Side-chain changes in a minibinder against a bacterial inorganic diphosphatase

The site on this bacterial inorganic diphosphatase posed a mixed chemical problem. Its loops and adjoining helical surface presented aliphatic and aromatic side chains among charged and polar groups, so a binder had to cover nonpolar surface while accommodating groups normally solvated by water.

Target sequence: MPKVEAVDYLNQKIDIIIDRPLGSKHPKYNFIYLLNYGYVPETISGDDEELDAYLLGVFEPVKNYTGKVITVIKRINDNDDKLIVVPEGVNYNNEQIRALTEFQERFFKSKIIRGIDHD

Starting binder sequence: SVSAATIFRSVYAAIKYAENLDIFEEYLERTTELFRRVYRGDPRMLAAVDRGHAEAKRLLAREFERYRRAAGR

In silico complex, binder last:
Amino acid sequence: MPKVEAVDYLNQKIDIIIDRPLGSKHPKYNFIYLLNYGYVPETISGDDEELDAYLLGVFEPVKNYTGKVITVIKRINDNDDKLIVVPEGVNYNNEQIRALTEFQERFFKSKIIRGIDHD
Amino acid sequence: SVSAATIFRSVYAAIKYAENLDIFEEYLERTTELFRRVYRGDPRMLAAVDRGHAEAKRLLAREFERYRRAAGR
Repeated sequence: MPKVEAVDYLNQKIDIIIDRPLGSKHPKYNFIYLLNYGYVPETISGDDEELDAYLLGVFEPVKNYTGKVITVIKRINDNDDKLIVVPEGVNYNNEQIRALTEFQERFFKSKIIRGIDHD
Repeated sequence: SVSAATIFRSVYAAIKYAENLDIFEEYLERTTELFRRVYRGDPRMLAAVDRGHAEAKRLLAREFERYRRAAGR
């Protein structure tokens, strides 16, 4: 199965599975998921695991979601890129994305890649 | 982009569903400071962030009291 690249999902509507629901505690580290977090099923990313995704704009814990990829958090040095998934018609700017994902991303170096210059 | 009210709706939801509130106040303060950066130079939006922060602190106090009662059983 070929590896996928997170940037190839930009602007696509995708299905994700949530395995860290909003409010859940990380199993090893002392932090709480401030949003729904999960992965794109049946993918292999650069770290040989499923491609991970943050779900913004959903204000209750869910088990899955179908939404639009608006940006990628491109991890520096650990090949663990993340998708930013939102409800259709919703957009967040890069600083808003940083603030909402900082609970986990503060421990890593990354940059945000956006597929559309406006929305 | 979404409004400050929508941003804090995410924070309120996280407070409501948190499995562990012990360190949430630190996260709230750090997240609020990041939102103040987002809206730096926009007094109307900064006021909305301050209102959101105050409401989030109120909700956190209520959830912490509920959590403490449950944990004391």

The 73-residue minibinder met this site with its first two helices and nearby loops. Each mutant carried one change and was compared with the running best, initially the starting design. All structures and shifts in binding were computed, and none was checked by experiment.

1. Binder Tyr17 to Leu replaced a first-helix ring that rested against target Leu22, Glu60 and Pro61. This mutant was predicted to bind far worse and was dropped. It could not be placed reliably on the target, so its contacts were unknown. The shorter, branched leucine probably could not cover the surface spanned by the flat ring.

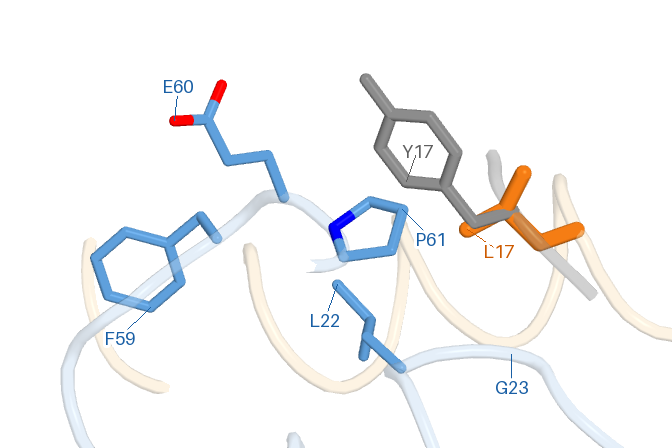
Binder Tyr17 to Leu near target Leu22, Glu60 and Pro61, with the old side chain gray, the new one orange and target residues blue. Throughout, dashed lines are the polar contacts of just the one model drawn; the text counts only contacts that most of the models share.

2. Binder Tyr27 to Gln altered a second-helix residue that touched target Phe31 and hydrogen-bonded to the backbone of target Asn30. The change greatly boosted predicted binding, and the mutant became the running best. Gln27 lay against target Phe31 and Ile32 and bonded to the Ile32 backbone instead, suggesting that a slim, flexible amide suited this loop better than a phenol. Elsewhere, binder Ile23 reached target Lys25, while binder Ser10 eased away from target Phe59 and binder Tyr39 lost its hydrogen bond to target Gln96.

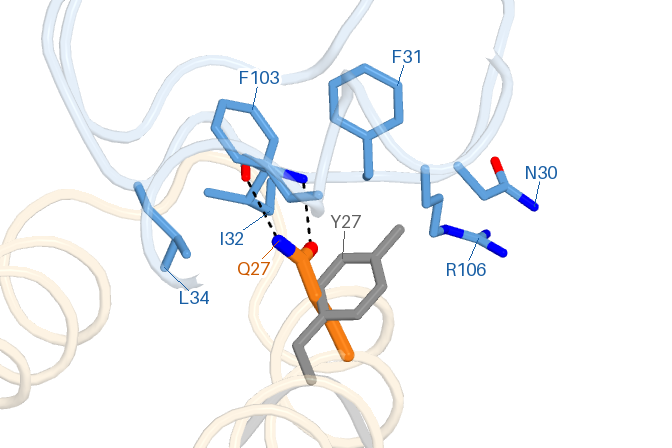
Binder Tyr27 to Gln beside target Asn30, Phe31 and Ile32.

3. Binder Phe24 to Asn exchanged a second-helix ring that lay against target Ile32 and Leu34. Following this change, modelled binding was sharply reduced, and Phe24 was retained. Asn24 only grazed target Asn30. The small polar residue probably left the hydrophobic patch uncovered, a loss that new contacts elsewhere, including binder Phe35 with target Leu100, did not offset.

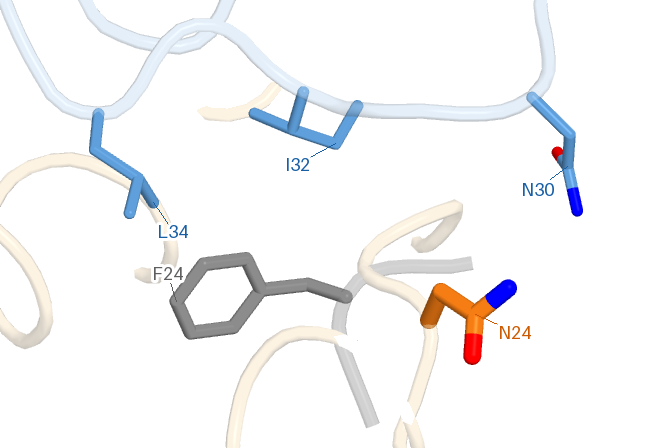
Binder Phe24 to Asn with target Asn30, Ile32 and Leu34.

4. Binder Ser10 to Gln lengthened a first-helix residue that scarcely reached target Leu34, Phe59 and Leu100. This mutant was predicted to bind better and became the running best. Gln10 fitted against those residues and target Leu35, and hydrogen-bonded to the target backbone at Leu34, Gly57 and Val58. It appeared to fill a nonpolar recess while satisfying the backbone groups lining it. Among other shifts, binder Val2 gained a backbone hydrogen bond with target Asn91, and binder Arg30 a salt bridge with target Glu102.

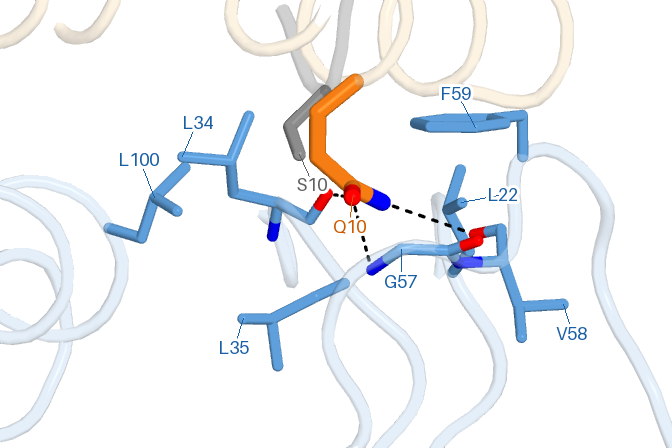
Binder Ser10 to Gln among target Leu34, Leu35, Gly57, Val58, Phe59 and Leu100.

5. Binder Arg40 to Met replaced a loop residue that formed a salt bridge with target Glu95. The change did not appreciably alter computed binding and was not kept. Met40 made no lasting contact with the target. The ion pair probably contributed little, as is common where water competes for the charges.

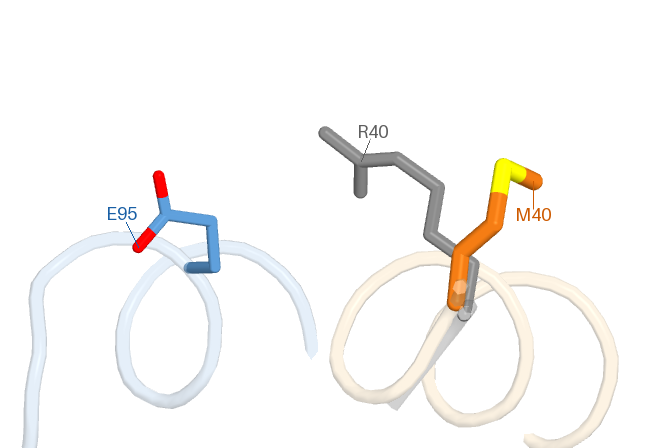
Binder Arg40 to Met near target Glu95.

6. Binder Arg9 to Met altered a first-helix residue that leaned on target Phe59. Following this change, predicted binding was essentially unaltered, and Arg9 stayed. Met9 met the same ring, suggesting that the contact did not depend on a positive charge.

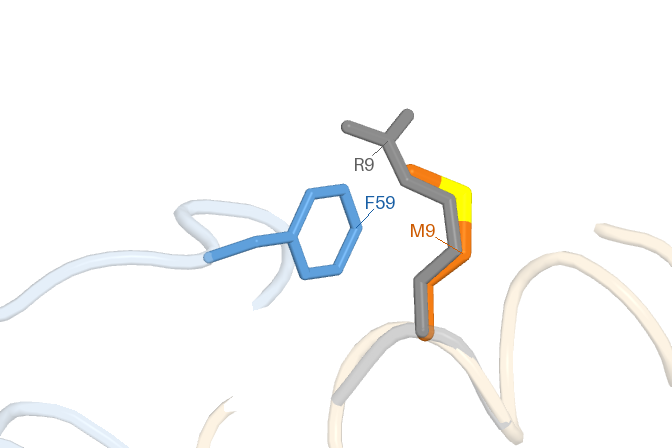
Binder Arg9 to Met beside target Phe59.

7. Binder Arg9 to Val put a short, branched residue at the same contact with target Phe59. This mutant was expected to bind about as well as the running best and was set aside. Val9 still reached the ring, although some contacts elsewhere lapsed, including binder Ala13 with target Leu22. Neither length nor charge seemed important here.

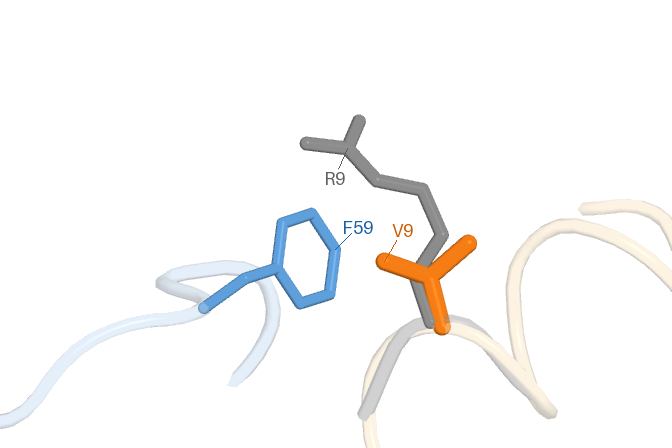
Binder Arg9 to Val beside target Phe59.

8. Binder Ser1 to Gln enlarged the N-terminal residue, which touched target Asn93. The change left modelled binding about the same and was not adopted. Gln1 contacted target Tyr92 and Asn93 and hydrogen-bonded to the latter. At a chain end, the cost of ordering a mobile residue may have cancelled the benefit.

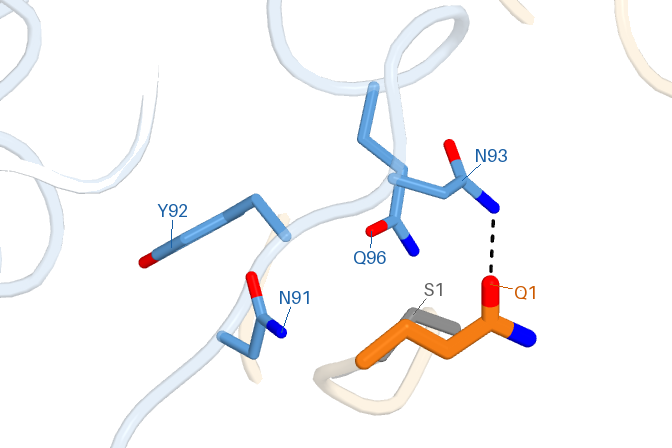
Binder Ser1 to Gln near target Asn91, Tyr92, Asn93 and Gln96.

9. Binder Leu34 to Val shortened a second-helix residue that sat against target Ala99 and Glu102. Following this change, computed binding was much the same, and the leucine stayed. Valine kept both partners, which probably explained the tolerance, although binder Val38 lost contact with target Gln96 and binder Arg40 lost its salt bridge to target Glu95.

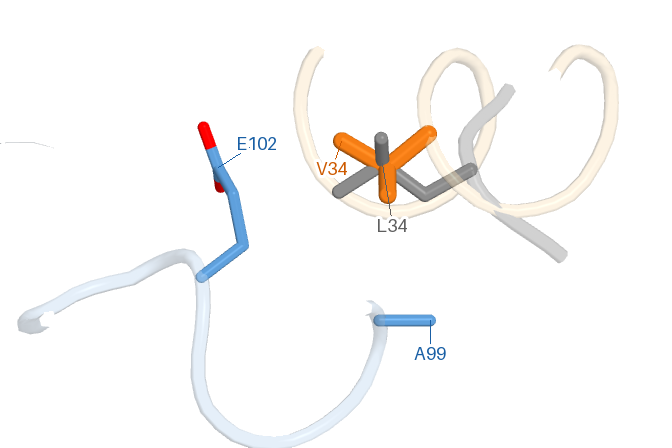
Binder Leu34 to Val opposite target Ala99 and Glu102.

10. Binder Leu34 to Ala left a methyl group in place of the side chain touching target Ala99 and Glu102. This mutant was predicted to bind about equally well and was not carried forward. Alanine reached only target Ala99, and the binder's Arg40 salt bridge again lapsed. Bulk here was apparently dispensable, though added contacts, such as binder Val11 with target Leu34, may have compensated.

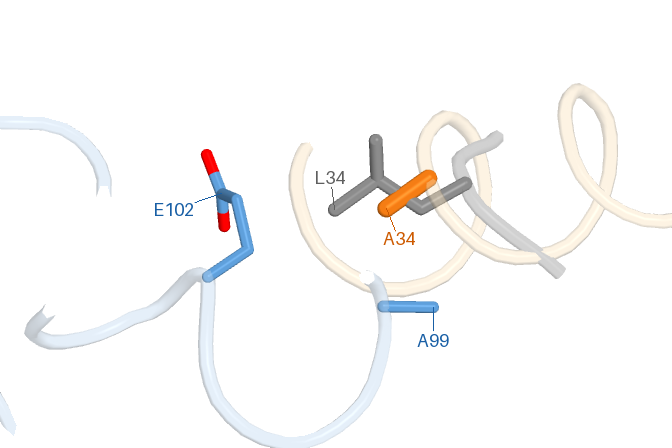
Binder Leu34 to Ala opposite target Ala99 and Glu102.

11. Binder Glu29 to Asp shortened a second-helix residue that had no persistent partner on the target. The change had no clear effect on predicted binding, and Glu29 remained. Asp29 also stayed clear of the target and carried the same charge, so the interface was presumably undisturbed.

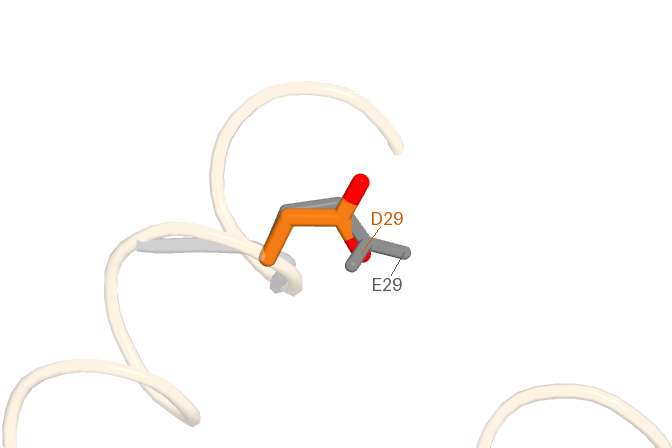
Binder Glu29 to Asp, with no target residue near enough to be drawn.

12. Binder Leu34 to Ile moved the branch point of the side chain resting on target Ala99 and Glu102. Following this change, modelled binding was effectively unaltered, and the running best stood. Isoleucine kept both contacts, with the same losses elsewhere as valine. Together, the mutants at this position implied little need for a particular aliphatic shape.

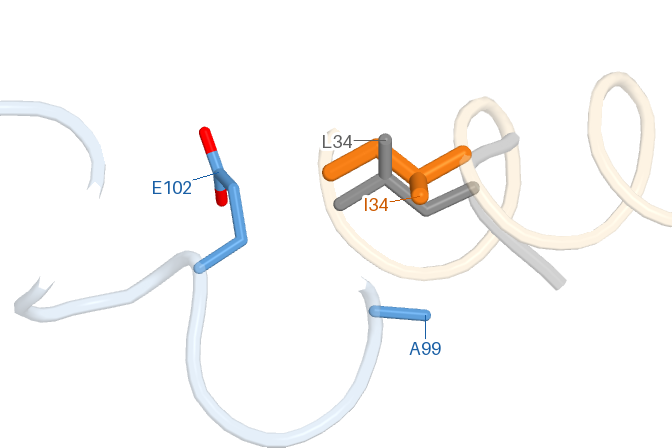
Binder Leu34 to Ile opposite target Ala99 and Glu102.

13. Binder Ile7 to Met replaced a first-helix residue that nestled against target Tyr92, Gln96 and Leu100. This mutant was computed to bind better and became the running best. Met7 had the same partners, so the contacts alone did not explain the gain. Its flexible, unbranched chain may have fitted them more closely.

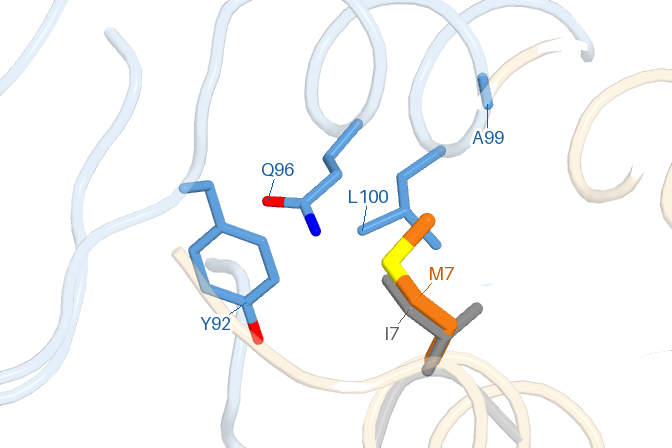
Binder Ile7 to Met among target Tyr92, Gln96, Ala99 and Leu100.

14. Binder Asn20 to Asp placed a negative charge on a loop residue that only brushed target Ile32. The change did not noticeably alter predicted binding and was not kept. Asp20 made the same marginal contact, probably too peripheral for the charge to matter.

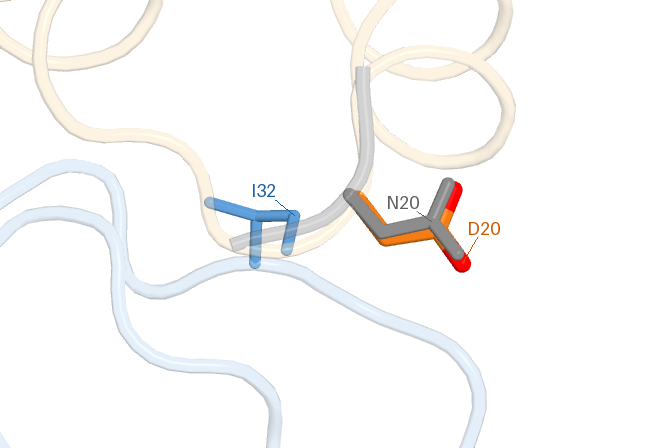
Binder Asn20 to Asp near target Ile32.

15. Binder Arg30 to Ile replaced a second-helix residue that formed a salt bridge with target Glu102 while lying against the like-charged target Arg106. Following this change, expected binding was about the same, and Arg30 stayed. Ile30 hardly reached either residue. Removing an attraction and a repulsion together may have left little net effect.

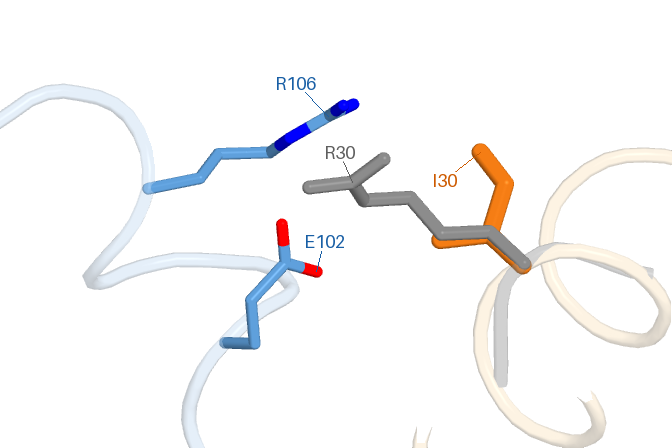
Binder Arg30 to Ile with target Glu102 and Arg106.

16. Binder Met7 to Gly altered the first-helix residue in contact with target Tyr92, Gln96 and Leu100. This mutant was predicted to bind worse, so Met7 was retained. Gly7 made only faint contact with those residues, and the binder's N-terminus lost interactions with target Tyr92, Asn93 and Gln96. Glycine probably left a gap that isoleucine and methionine had filled, and it may also have loosened the helix.

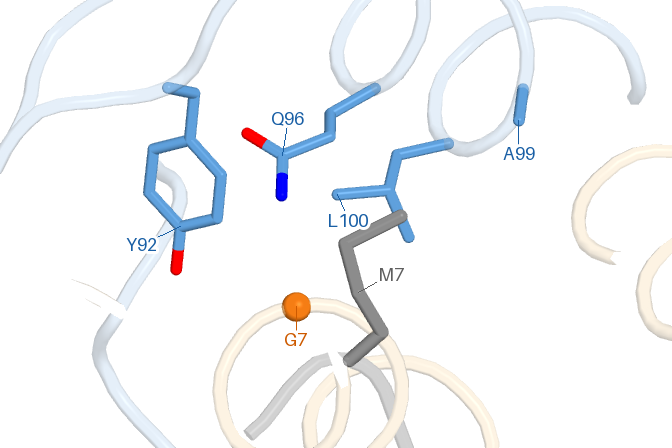
Binder Met7 to Gly among target Tyr92, Gln96, Ala99 and Leu100.

17. Binder Ala18 to Gln extended a loop residue that lightly touched target Gly23 and Ile32. The change made little difference to computed binding and was not adopted. Gln18 engaged them no more closely, suggesting that its added length found no useful partner.

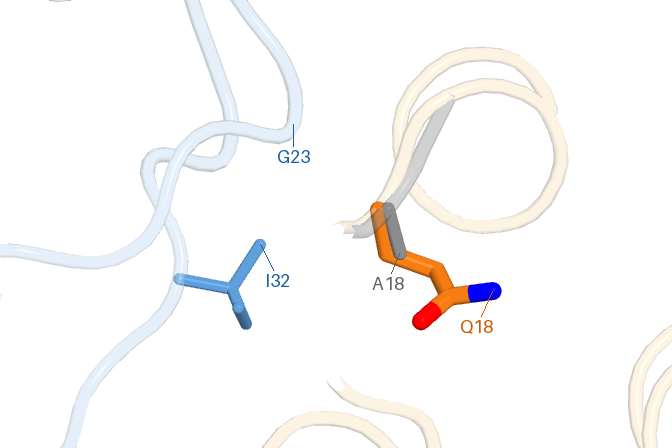
Binder Ala18 to Gln near target Gly23 and Ile32.

The best design overall combined the binder changes Tyr27 to Gln, Ser10 to Gln and Ile7 to Met. It was predicted to bind far better than the starting design, and its interface was modelled with confidence.

Final binder sequence: SVSAATMFRQVYAAIKYAENLDIFEEQLERTTELFRRVYRGDPRMLAAVDRGHAEAKRLLAREFERYRRAAGR

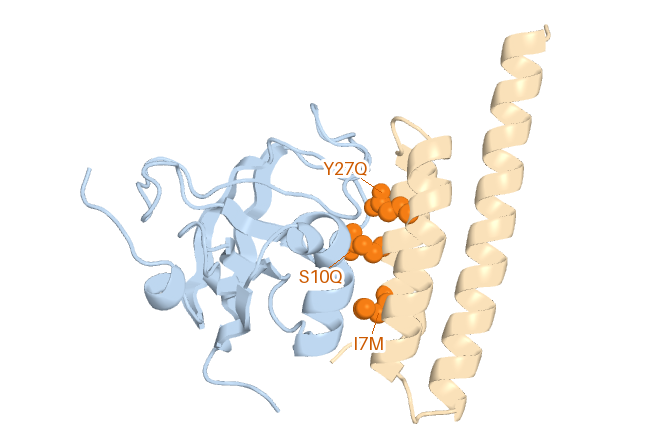
The final complex, with the target pale blue, the binder pale orange and the side chains that differ from the start shown as orange spheres.

For this target, the predictions favored nonpolar packing combined with amides that reached the backbone of its loops. Binder Tyr17 covered target Leu22 and Pro61, and binder Phe24 covered target Ile32 and Leu34. Each aromatic was strongly preferred to the sole alternative tried. Glutamine was favored at binder position 10, where it bonded to the backbone of target Leu34, Gly57 and Val58, and at binder position 27, where it bonded to that of target Ile32. Binder position 7 called for a sizeable nonpolar side chain against target Tyr92, Gln96 and Leu100, with methionine ahead of isoleucine.

Binder positions 1, 9, 18, 20, 29, 30, 34 and 40 tolerated the changes tried, and peripheral salt bridges or an extra terminal hydrogen bond made little difference to predicted binding. The changes to avoid, according to the predictions, were those that took bulk away from the main packing positions of the binder: leucine at 17, asparagine at 24 and glycine at 7.